FimV is a pilus assembly protein, here from Ectothiorhodospiraceae, and the sequence used may represent a single domain of it.

Target sequence: MALTFTSWGTATASDIQVGRYLTATDAPAPEQVQPLQVTVQMDFPSDVRHVGSALTYLLTHSGYQLEEPAKADPAMRVLLTRPLPEVHRELGPLSLENALTTLAGPTWRLVVDPAMREISYEPRAPYAESARARGQAIEADTVRDVLAPQPPTARLYGPVQLGETLGSIAEAVSPEQPARMAAALFEANPHAFFPANAPNPNQLRTGAELEIPSDEVAARYAPSRARSILRGDQ

The starting site is a short strand on the target and the loops beside it, approached by a 78-residue minibinder.

Starting binder: SLHHIQQIPIGLPLTLTVNGRDLKVNVPANVLVNKKTGKRKRAMIVEIKEKLSRKEKRELVMKAAERVEEKVDEILAQ

A model of the two together, with the target as the first chain:
């Protein structure tokens, strides 16, 4: 682990070396960390088939969102609905900003709104009027469908690392309803808790795998019932 | 004093062999690396489209974790 910093010295360019912007340990306030300068490496899954869904995938967990296509310049709809070029299915290592620029190609200009944490694209001048005209012909529903992630059949969390708790995992996978999700996780995964014959929500097994219930299933737990389950009250 | 935490978001489409079958899965992961101590914390989810037994699910998450750690090592070695 400590060697990861020393191996950073083998990179020739600061923009491609992960973490070099983060080595100034005593200088930056947290708000000065530049999310777009974080190094990314992506292999897009096969069901990411359009530039729009690839951009959404890249922006996951960055704190940035793509501007709503219905409110943005209609030209952007042309970009978002284009097939993802095969050459771009593997990206990086490179900065998130450079990845966003690379996916769009040279005819598009990346537009960043740091105050709103939004990303958009504008067509460069030779192509702008054609792109707007074509974008206006693309239904907003078509763009929304392109941007929507394919739902997985199931989601698994794990293996559980030392120091993780049921509560911390529930917060990570469902931050809007962590108590309800914690209760749902516990009831869905009795094998992941000690003792085997009387699972205790406070005794999560390191190394376990958890099936993550849907948010709909979790939402069916009343908050007081969820808290009772997590305290071990019967 | 301030600590430097590096965030490494990873999205890996993987083909993993589990119980003699090749499975295509997606693994969105977020790994936080403390650049001063080298300690890592990862949150990863394995998205599957097949029904699996509990033993197969355990094998799958263990193999996916190994592949995520290899990718992080590659990124940090640059």
């Amino acid at each position: 682990m400590a060697l990861t910093f020393t191996s950073w010295g083998t990179a020739t360019a600061s923009d491609i070396q992960v973490g070099r912007y983060l080595t100034a340990t005593d200088a930056p306030a947290p708000e000065q960390v530049q999310p777009l300068q974080v190094t990314v490496q992506m292999d897009f899954p096969s069901d990411v088939r359009h530039v729009g869904s690839a951009l959404t995938y890249l922006l996951t967990h960055s704190g940035y969102q793509l501007e709503e296509p219905a409110k943005a310049d209609p030209a952007m709809r042309v970009l978002l609905t284009r097939p993802l070029p095969e050459v771009h299915r593997e990206l990086g290592p490179l900065s998130l900003e450079n990845a966003l620029t690379t996916l769009a190609g040279p005819t598009w200009r990346l537009v960043v709104d740091p105050a709103m944490r939004e990303i958009s694209y504008e067509p460069r001048a030779p192509y702008a009027e054609s792109a707007r005209a074509r974008g206006q012909a693309i239904e907003a529903d078509t763009v929304r469908d392109v941007l929507a992630p394919q739902p997985p059949t199931a989601r698994l969390y794990g293996p559980v690392q030392l120091g993780e708790t049921l509560g911390s995992i529930a917060e990570a996978v469902s931050p809007e309803q962590p108590a309800r999700m914690a209760a749902a996780l516990f009831e869905a995964n009795p094998h992941a808790f000690f003792p085997a014959n009387a699972p205790n929500p406070n005794q999560l097994r390191t190394g376990a795998e958890l099936e993550i219930p849907s948010d709909e299933v979790a939402a069916r737990y009343a908050p007081s019932r969820a808290r009772s389950i997590l305290r071990g009250d019967q | 004093s301030l600590h430097h935490i590096q965030q490494i978001p990873i999205g890996l489409p993987l083909t993993l062999t589990v119980n003699g079958r090749d499975l295509k899965v997606n693994v969105p992961a977020n790994v936080l690396v403390n650049k001063k101590t080298g300690k890592r914390k990862r949150a990863m989810i394995v998205e599957i489209k097949e029904k699996l037994s509990r033993k197969e699910k355990r094998e799958l998450v263990m193999k996916a974790a190994e592949r995520v750690e290899e990718k992080v090592d590659e990124i940090l070695a640059q």

Binder V46 and I48, in the third strand, form backbone hydrogen bonds with target L156 and A154. The binder's helix lies alongside, setting V61 against target L156, G158, P159 and E209, while K57 forms a salt bridge with target E211. All structures and outcomes here come from computation, not experiment. Each candidate carries a few swaps in the binder and is compared with the reference, the best design up to that point.

The first candidate combines Q6W and K39V, and its predicted affinity stands far below that of the reference. Neither position holds a steady contact before or after, yet the binder adopts a different pose. The contacts do not explain the loss.

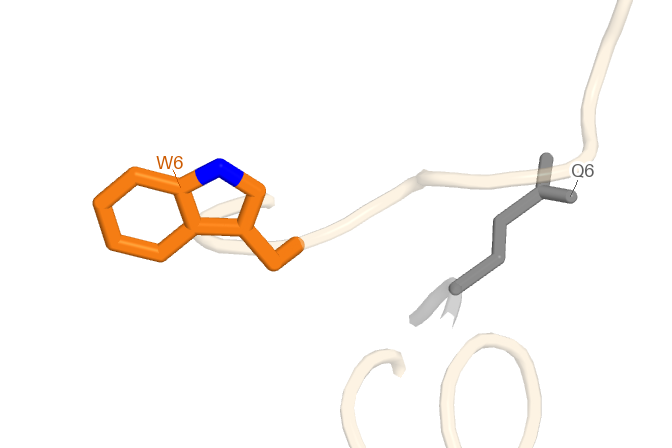
Q6W, with the old binder laid onto the new pose and no target residue near enough to draw; close-ups show old side chains in gray, new ones in orange and target residues in blue. These views use one predicted model apiece and draw its polar contacts as dashes; the text follows the consensus of the predictions, so the two can differ.

The predicted effect of L2Y, E47R and R58K is that binding gets much weaker. In the reference, R58 rests on target E209 and E47 grazes target R155. An arginine at 47 might be repelled by that like charge, but the candidate cannot be placed reliably, so the cause is uncertain.

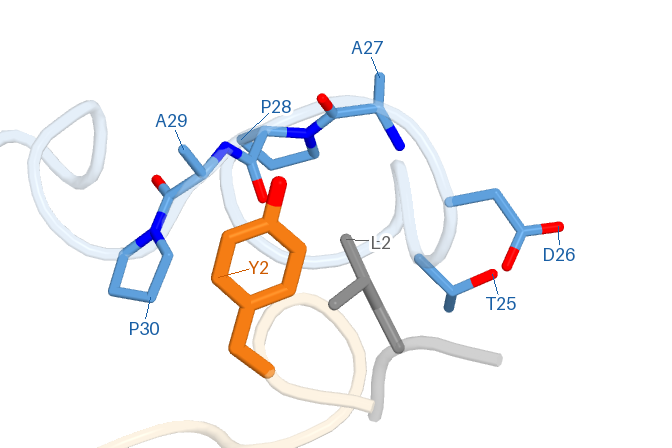
L2Y laid onto the earlier pose, beside target D26, A27 and P28.

With P9L, V46I and I48V, predicted binding moves sharply upward. P9 had no lasting contact, whereas L9 nestles against target V38, V40, H61 and S62 and pairs its backbone with target T39 and Q41. Binder Q7 and G11 join this pairing, while I46 and V48 preserve the original one. Proline lacks an amide hydrogen, so replacing it plausibly lets the first strand bind along a second target strand, though no swap is tested alone. This candidate becomes the reference.

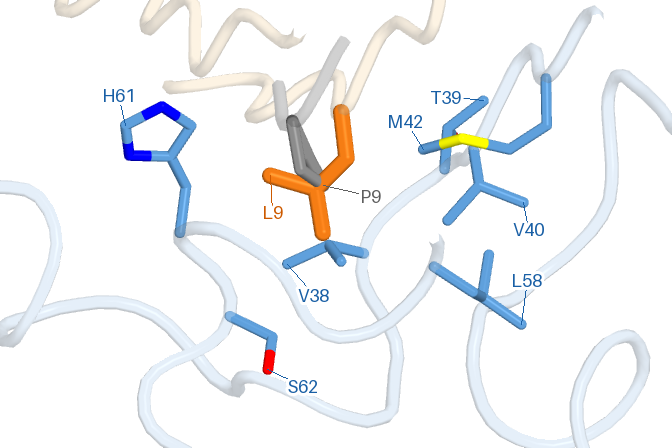
P9L among target V38, T39, V40, H61 and S62.

I45W, K57G and V61H mark a large computed regression from the reference. W45 loses isoleucine's contacts with target V173 and I212, glycine gives up the salt bridge to target E211, and H61 of the binder no longer covers target G158 and P159. Poorer nonpolar fit and the missing charge pair may both contribute.

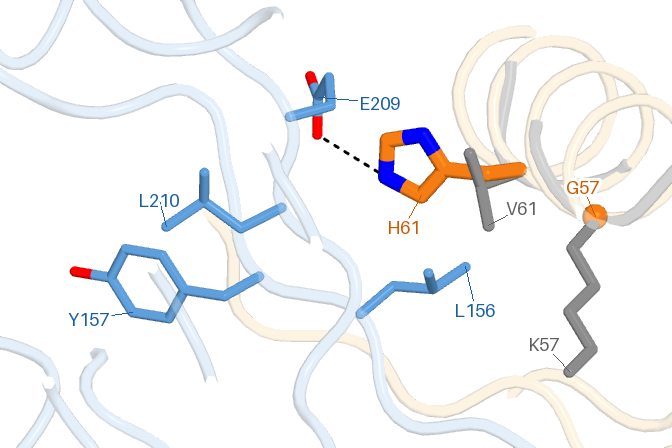
V61H and K57G near target L156, Y157 and E209, with the old binder laid onto the new pose.

Modelled affinity after K49H, K57L and A65W falls far below that of the reference. The two lysines formed salt bridges with target D47 and E211; their replacements still touch the target but make neither bridge. W65 reaches only target P159, as alanine did. Lost charge complementarity is a reasonable explanation.

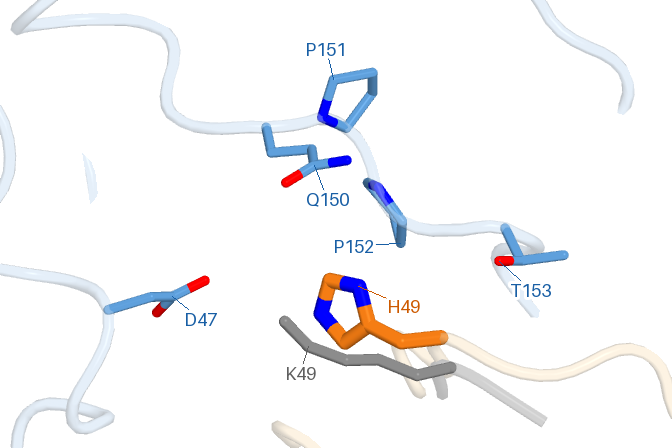
K49H beside target D47, P152 and T153.

L60Y, V61L and A65E are expected to weaken binding. Y60 loses a glancing contact with target L156, and L61 touches target Y157 in place of P159. E65 puts a charge against that nonpolar proline, and binder R58 leaves target E209. The helix may sit better with the smaller side chains.

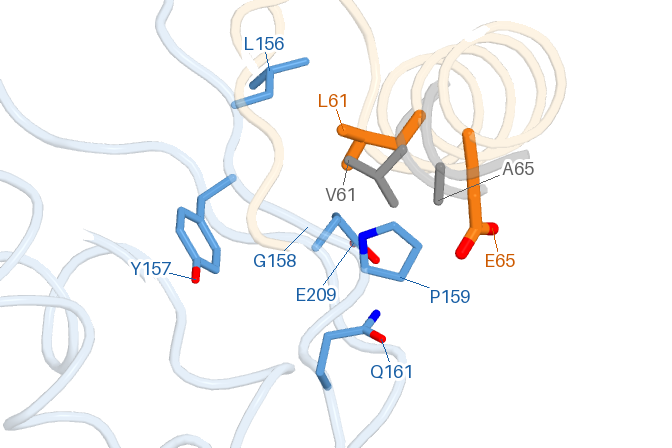
V61L and A65E with target L156, Y157, P159 and E209.

For G11E, P28Y and R54H, the predicted direction is steeply downward. E11 keeps glycine's backbone bonds but brings a carboxylate against target M42 and Y57, where shedding water is probably costly. Y28 loses a backbone hydrogen bond to target H61, while H54 stays on target H191. The pose also shifts, parting binder K49 from target D47.

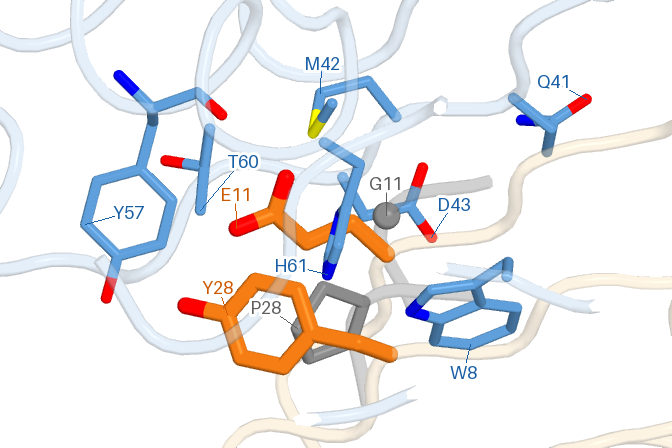
G11E and P28Y near target M42, Y57, T60 and H61.

G11F, R54Q and R58K bring essentially no computed change from the reference. F11 adds packing against target V40, M42, Y57, L58 and H61, and Q54 hydrogen-bonds to target H191 and E209. However, K58 lacks arginine's salt bridge to target E209, and binder L9 and P28 lose some packing. Gains and losses may cancel, and the reference is kept.

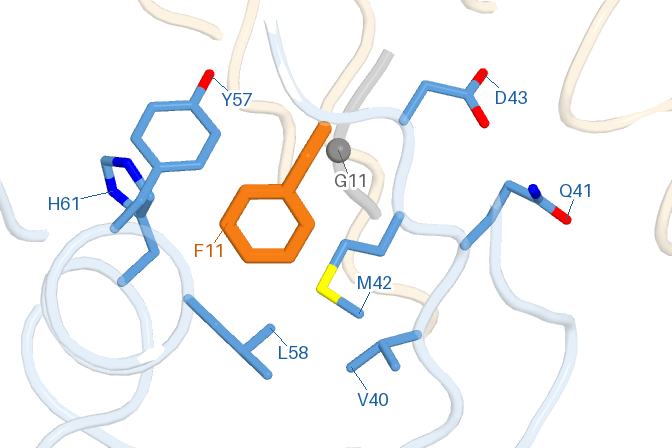
G11F among target V40, M42, Y57, L58 and H61.

After P13E and K57R, predicted affinity lies far below that of the reference. P13 lay against target D43 and P45, and K57 paired with target E211. Arginine keeps the charge but changes its geometry. With no dependable pose for the candidate, the contacts cannot show which swap is responsible.

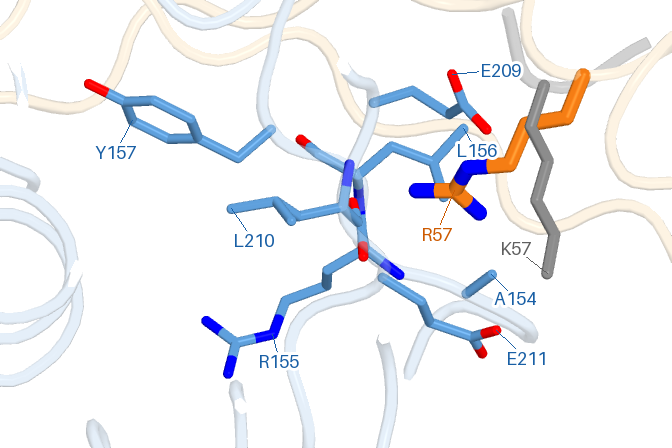
K57R laid onto the earlier pose, near target L156, E209 and E211.

The expected effect of Q7V, I45H and E47M is much weaker binding. In a different pose, V7 touches target Y21 and no longer pairs with target T39, and M47 loses the contact with target P152. H45 only skims target H61 and R155, leaving target V173 and I212. As with tryptophan, a ring seems a poor substitute for isoleucine here.

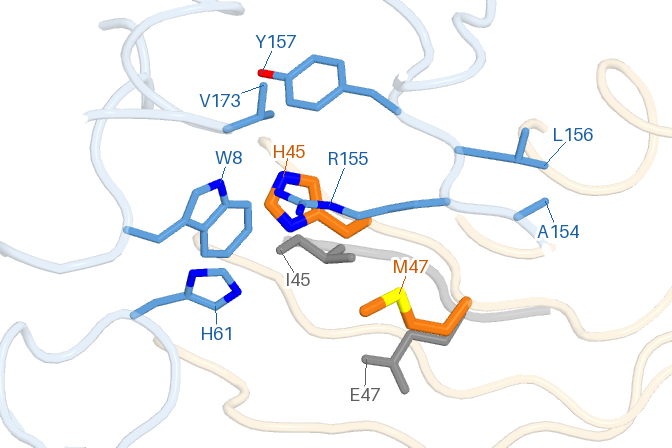
I45H and E47M with target H61, R155 and V173.

G11F and P13E together send predicted binding upward. F11 again fills the largely hydrophobic pocket of target V40, M42, Y57, L58 and H61, and binder L9 and P28 again cede some packing. E13 exchanges proline's packing for hydrogen bonds to target D43 and S46, plausibly securing the end of the paired strand. Each swap has appeared before without benefit, but alongside changes to the helix's basic residues, which here stay intact. This candidate becomes the reference.

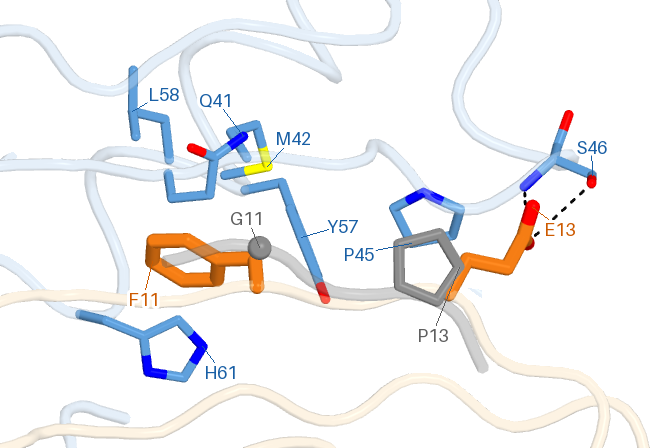
G11F and P13E with target M42, S46, Y57, L58 and H61.

S1L, I46Y and V61N amount to a large predicted step back. Position 1 stays free, and Y46 keeps its backbone pairing while also reaching target G158. N61 loses target L156, and binder F11 slips from target V40 and H61. A polar amide may be ill suited to the surface that valine covered.

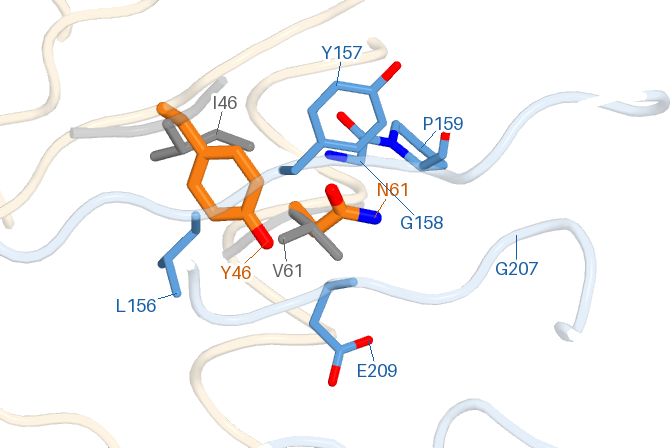
V61N and I46Y beside target L156, G158, P159 and E209.

Computed affinity after F11N and L12S stands below that of the reference. N11 retains the backbone pairing and adds a hydrogen bond to target D43, but no longer reaches target V40, L58 or H61. Position 12 stays marginal, and binder E13 loses its bond to target D43. The new polar contact apparently cannot repay the lost packing.

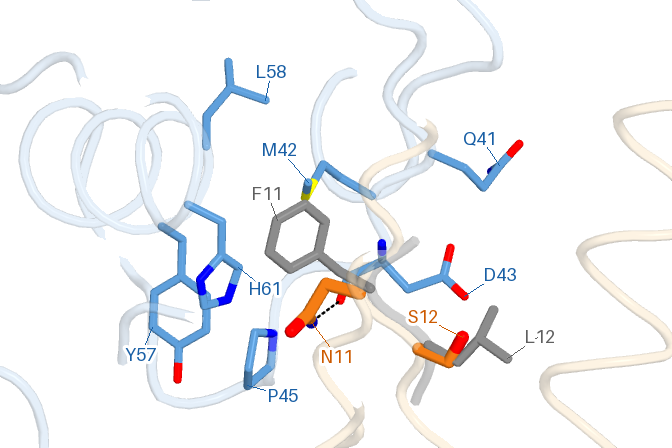
F11N and L12S near target M42, D43 and Y57.

With F11Q and I75L, binding is predicted to get much weaker. Glutamine replaces the ring in the pocket, and leucine reshapes a side chain that rested on target Q41. Loss of hydrophobic burial is a plausible cause, but there is no trustworthy pose in which to check it.

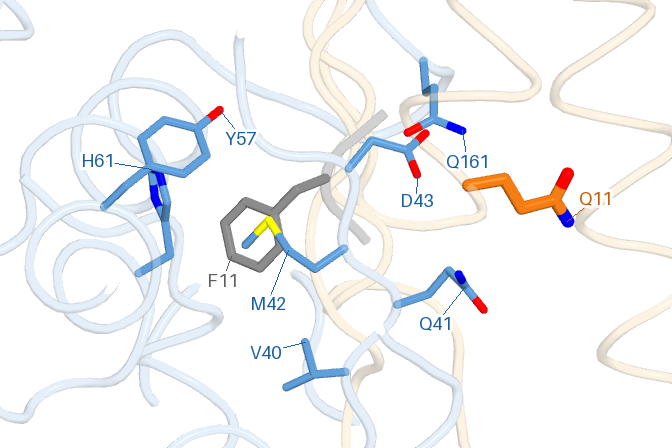
F11Q laid onto the earlier pose, among target V40, M42, Y57 and H61.

L9P, E13P and V48I restore three starting residues, and modelled binding moves downward. Neither proline holds on to the target, and binder Q7 also loses its pairing with target T39. I48 keeps valine's contacts with target A154 and L156, which points to the prolines as the likelier cause.

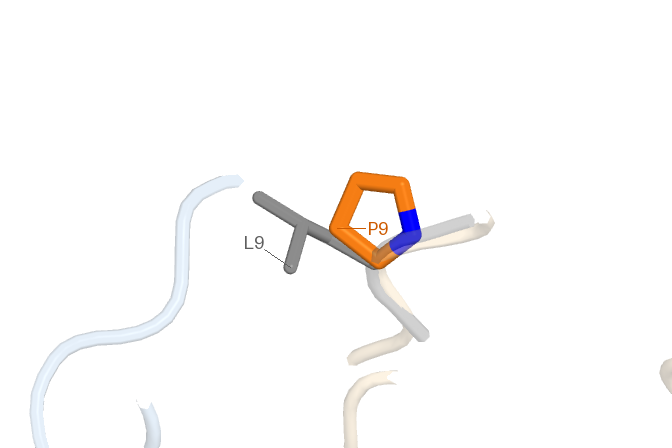
L9P, with the old binder laid onto the new pose and no target residue within drawing range.

E13P and L32H register as a large predicted regression. Proline again removes the hydrogen bonds to target D43 and S46, while histidine gives up leucine's packing against target F5 and W8. The size of the drop suggests that this aromatic patch matters too, although the two effects are not separated.

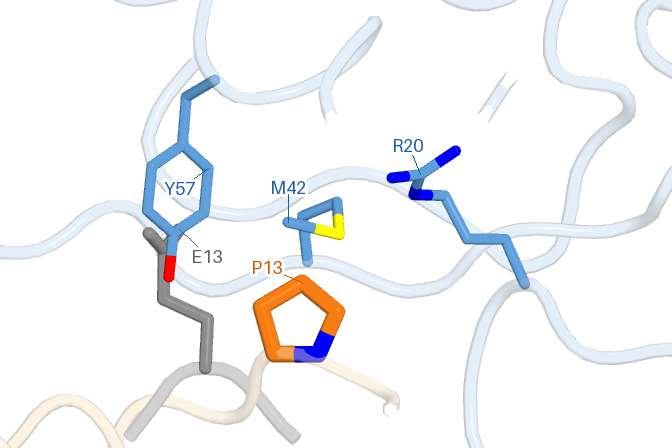
E13P with target R20, M42 and Y57, the old binder laid onto the new pose.

Expected affinity after L2Y, F11M and A29K is lower than that of the reference. Y2 loses leucine's contacts with target D26, A27 and P28, and position 29 remains peripheral. M11 touches target M42 and Y57 but misses the rest of the pocket, so hydrophobicity without the ring's shape may be insufficient.

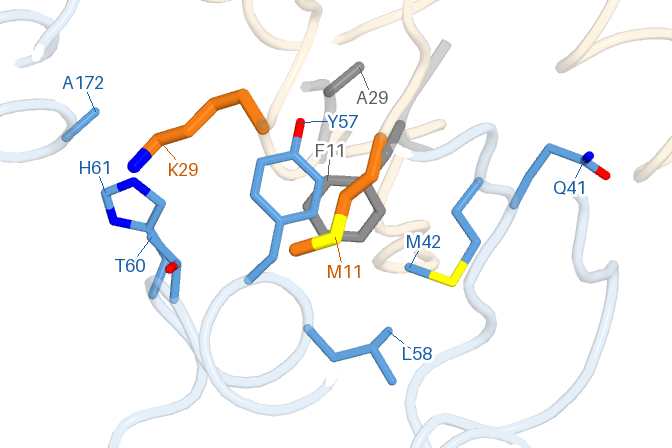
F11M and A29K near target M42, Y57, H61 and A172.

The modelled effect of S1I, V48E and K49T is far weaker binding. In the reference, S1 is free, K49 brushes target D47 and T153, and V48 lies on target A154 and L156. A carboxylate probably suits that nonpolar spot poorly, though the candidate yields no reliable pose to confirm it.

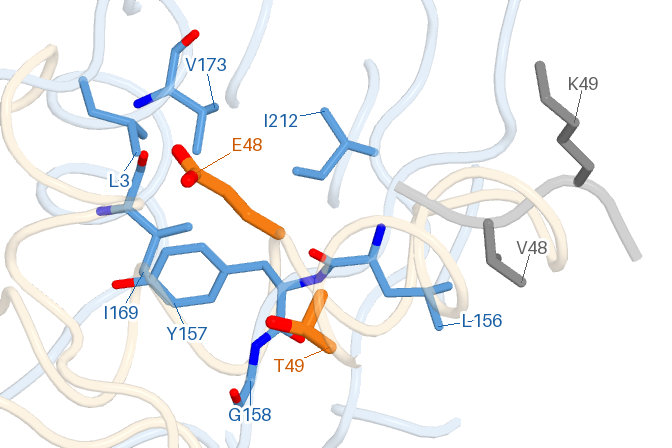
V48E and K49T laid onto the earlier pose, with target L156, Y157, V173 and I212.

The best design overall is the candidate that adds G11F and P13E to P9L, V46I and I48V. It is predicted to bind far better than the start, and its interface is modelled with confidence.

Final binder: SLHHIQQILIFLELTLTVNGRDLKVNVPANVLVNKKTGKRKRAMIIEVKEKLSRKEKRELVMKAAERVEEKVDEILAQ

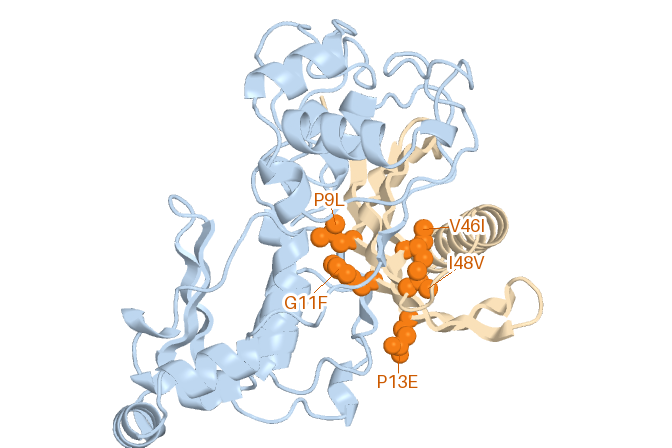
The final complex, with the target in pale blue, the binder in pale orange and side chains that differ from the start as orange spheres.

The predictions favor a binder that pairs with two target strands at once. Binder positions 7, 9 and 11 bond to the backbone of target T39, Q41 and D43, while positions 46 and 48 bond to target L156 and A154. Along the first pairing, the preferred residues are leucine at 9 against target V38 and V40, phenylalanine at 11 in the pocket around target M42 and Y57, and a hydrogen-bonding glutamate at 13 beside target S46.

Elsewhere they favor aliphatic side chains on the binder: leucine at 32 for target F5 and W8, isoleucine at 45 for target V173 and I212, and valine at 48 and 61 around target L156. Binder K57 and R58 supply positive charge for target E211 and E209. Because swaps always come in groups, these individual preferences remain inferences. On that footing, the predictions argue against proline at 9 or 13, polar residues at 11, 32, 48 or 61, rings at 45, and disturbing the helix's salt bridges.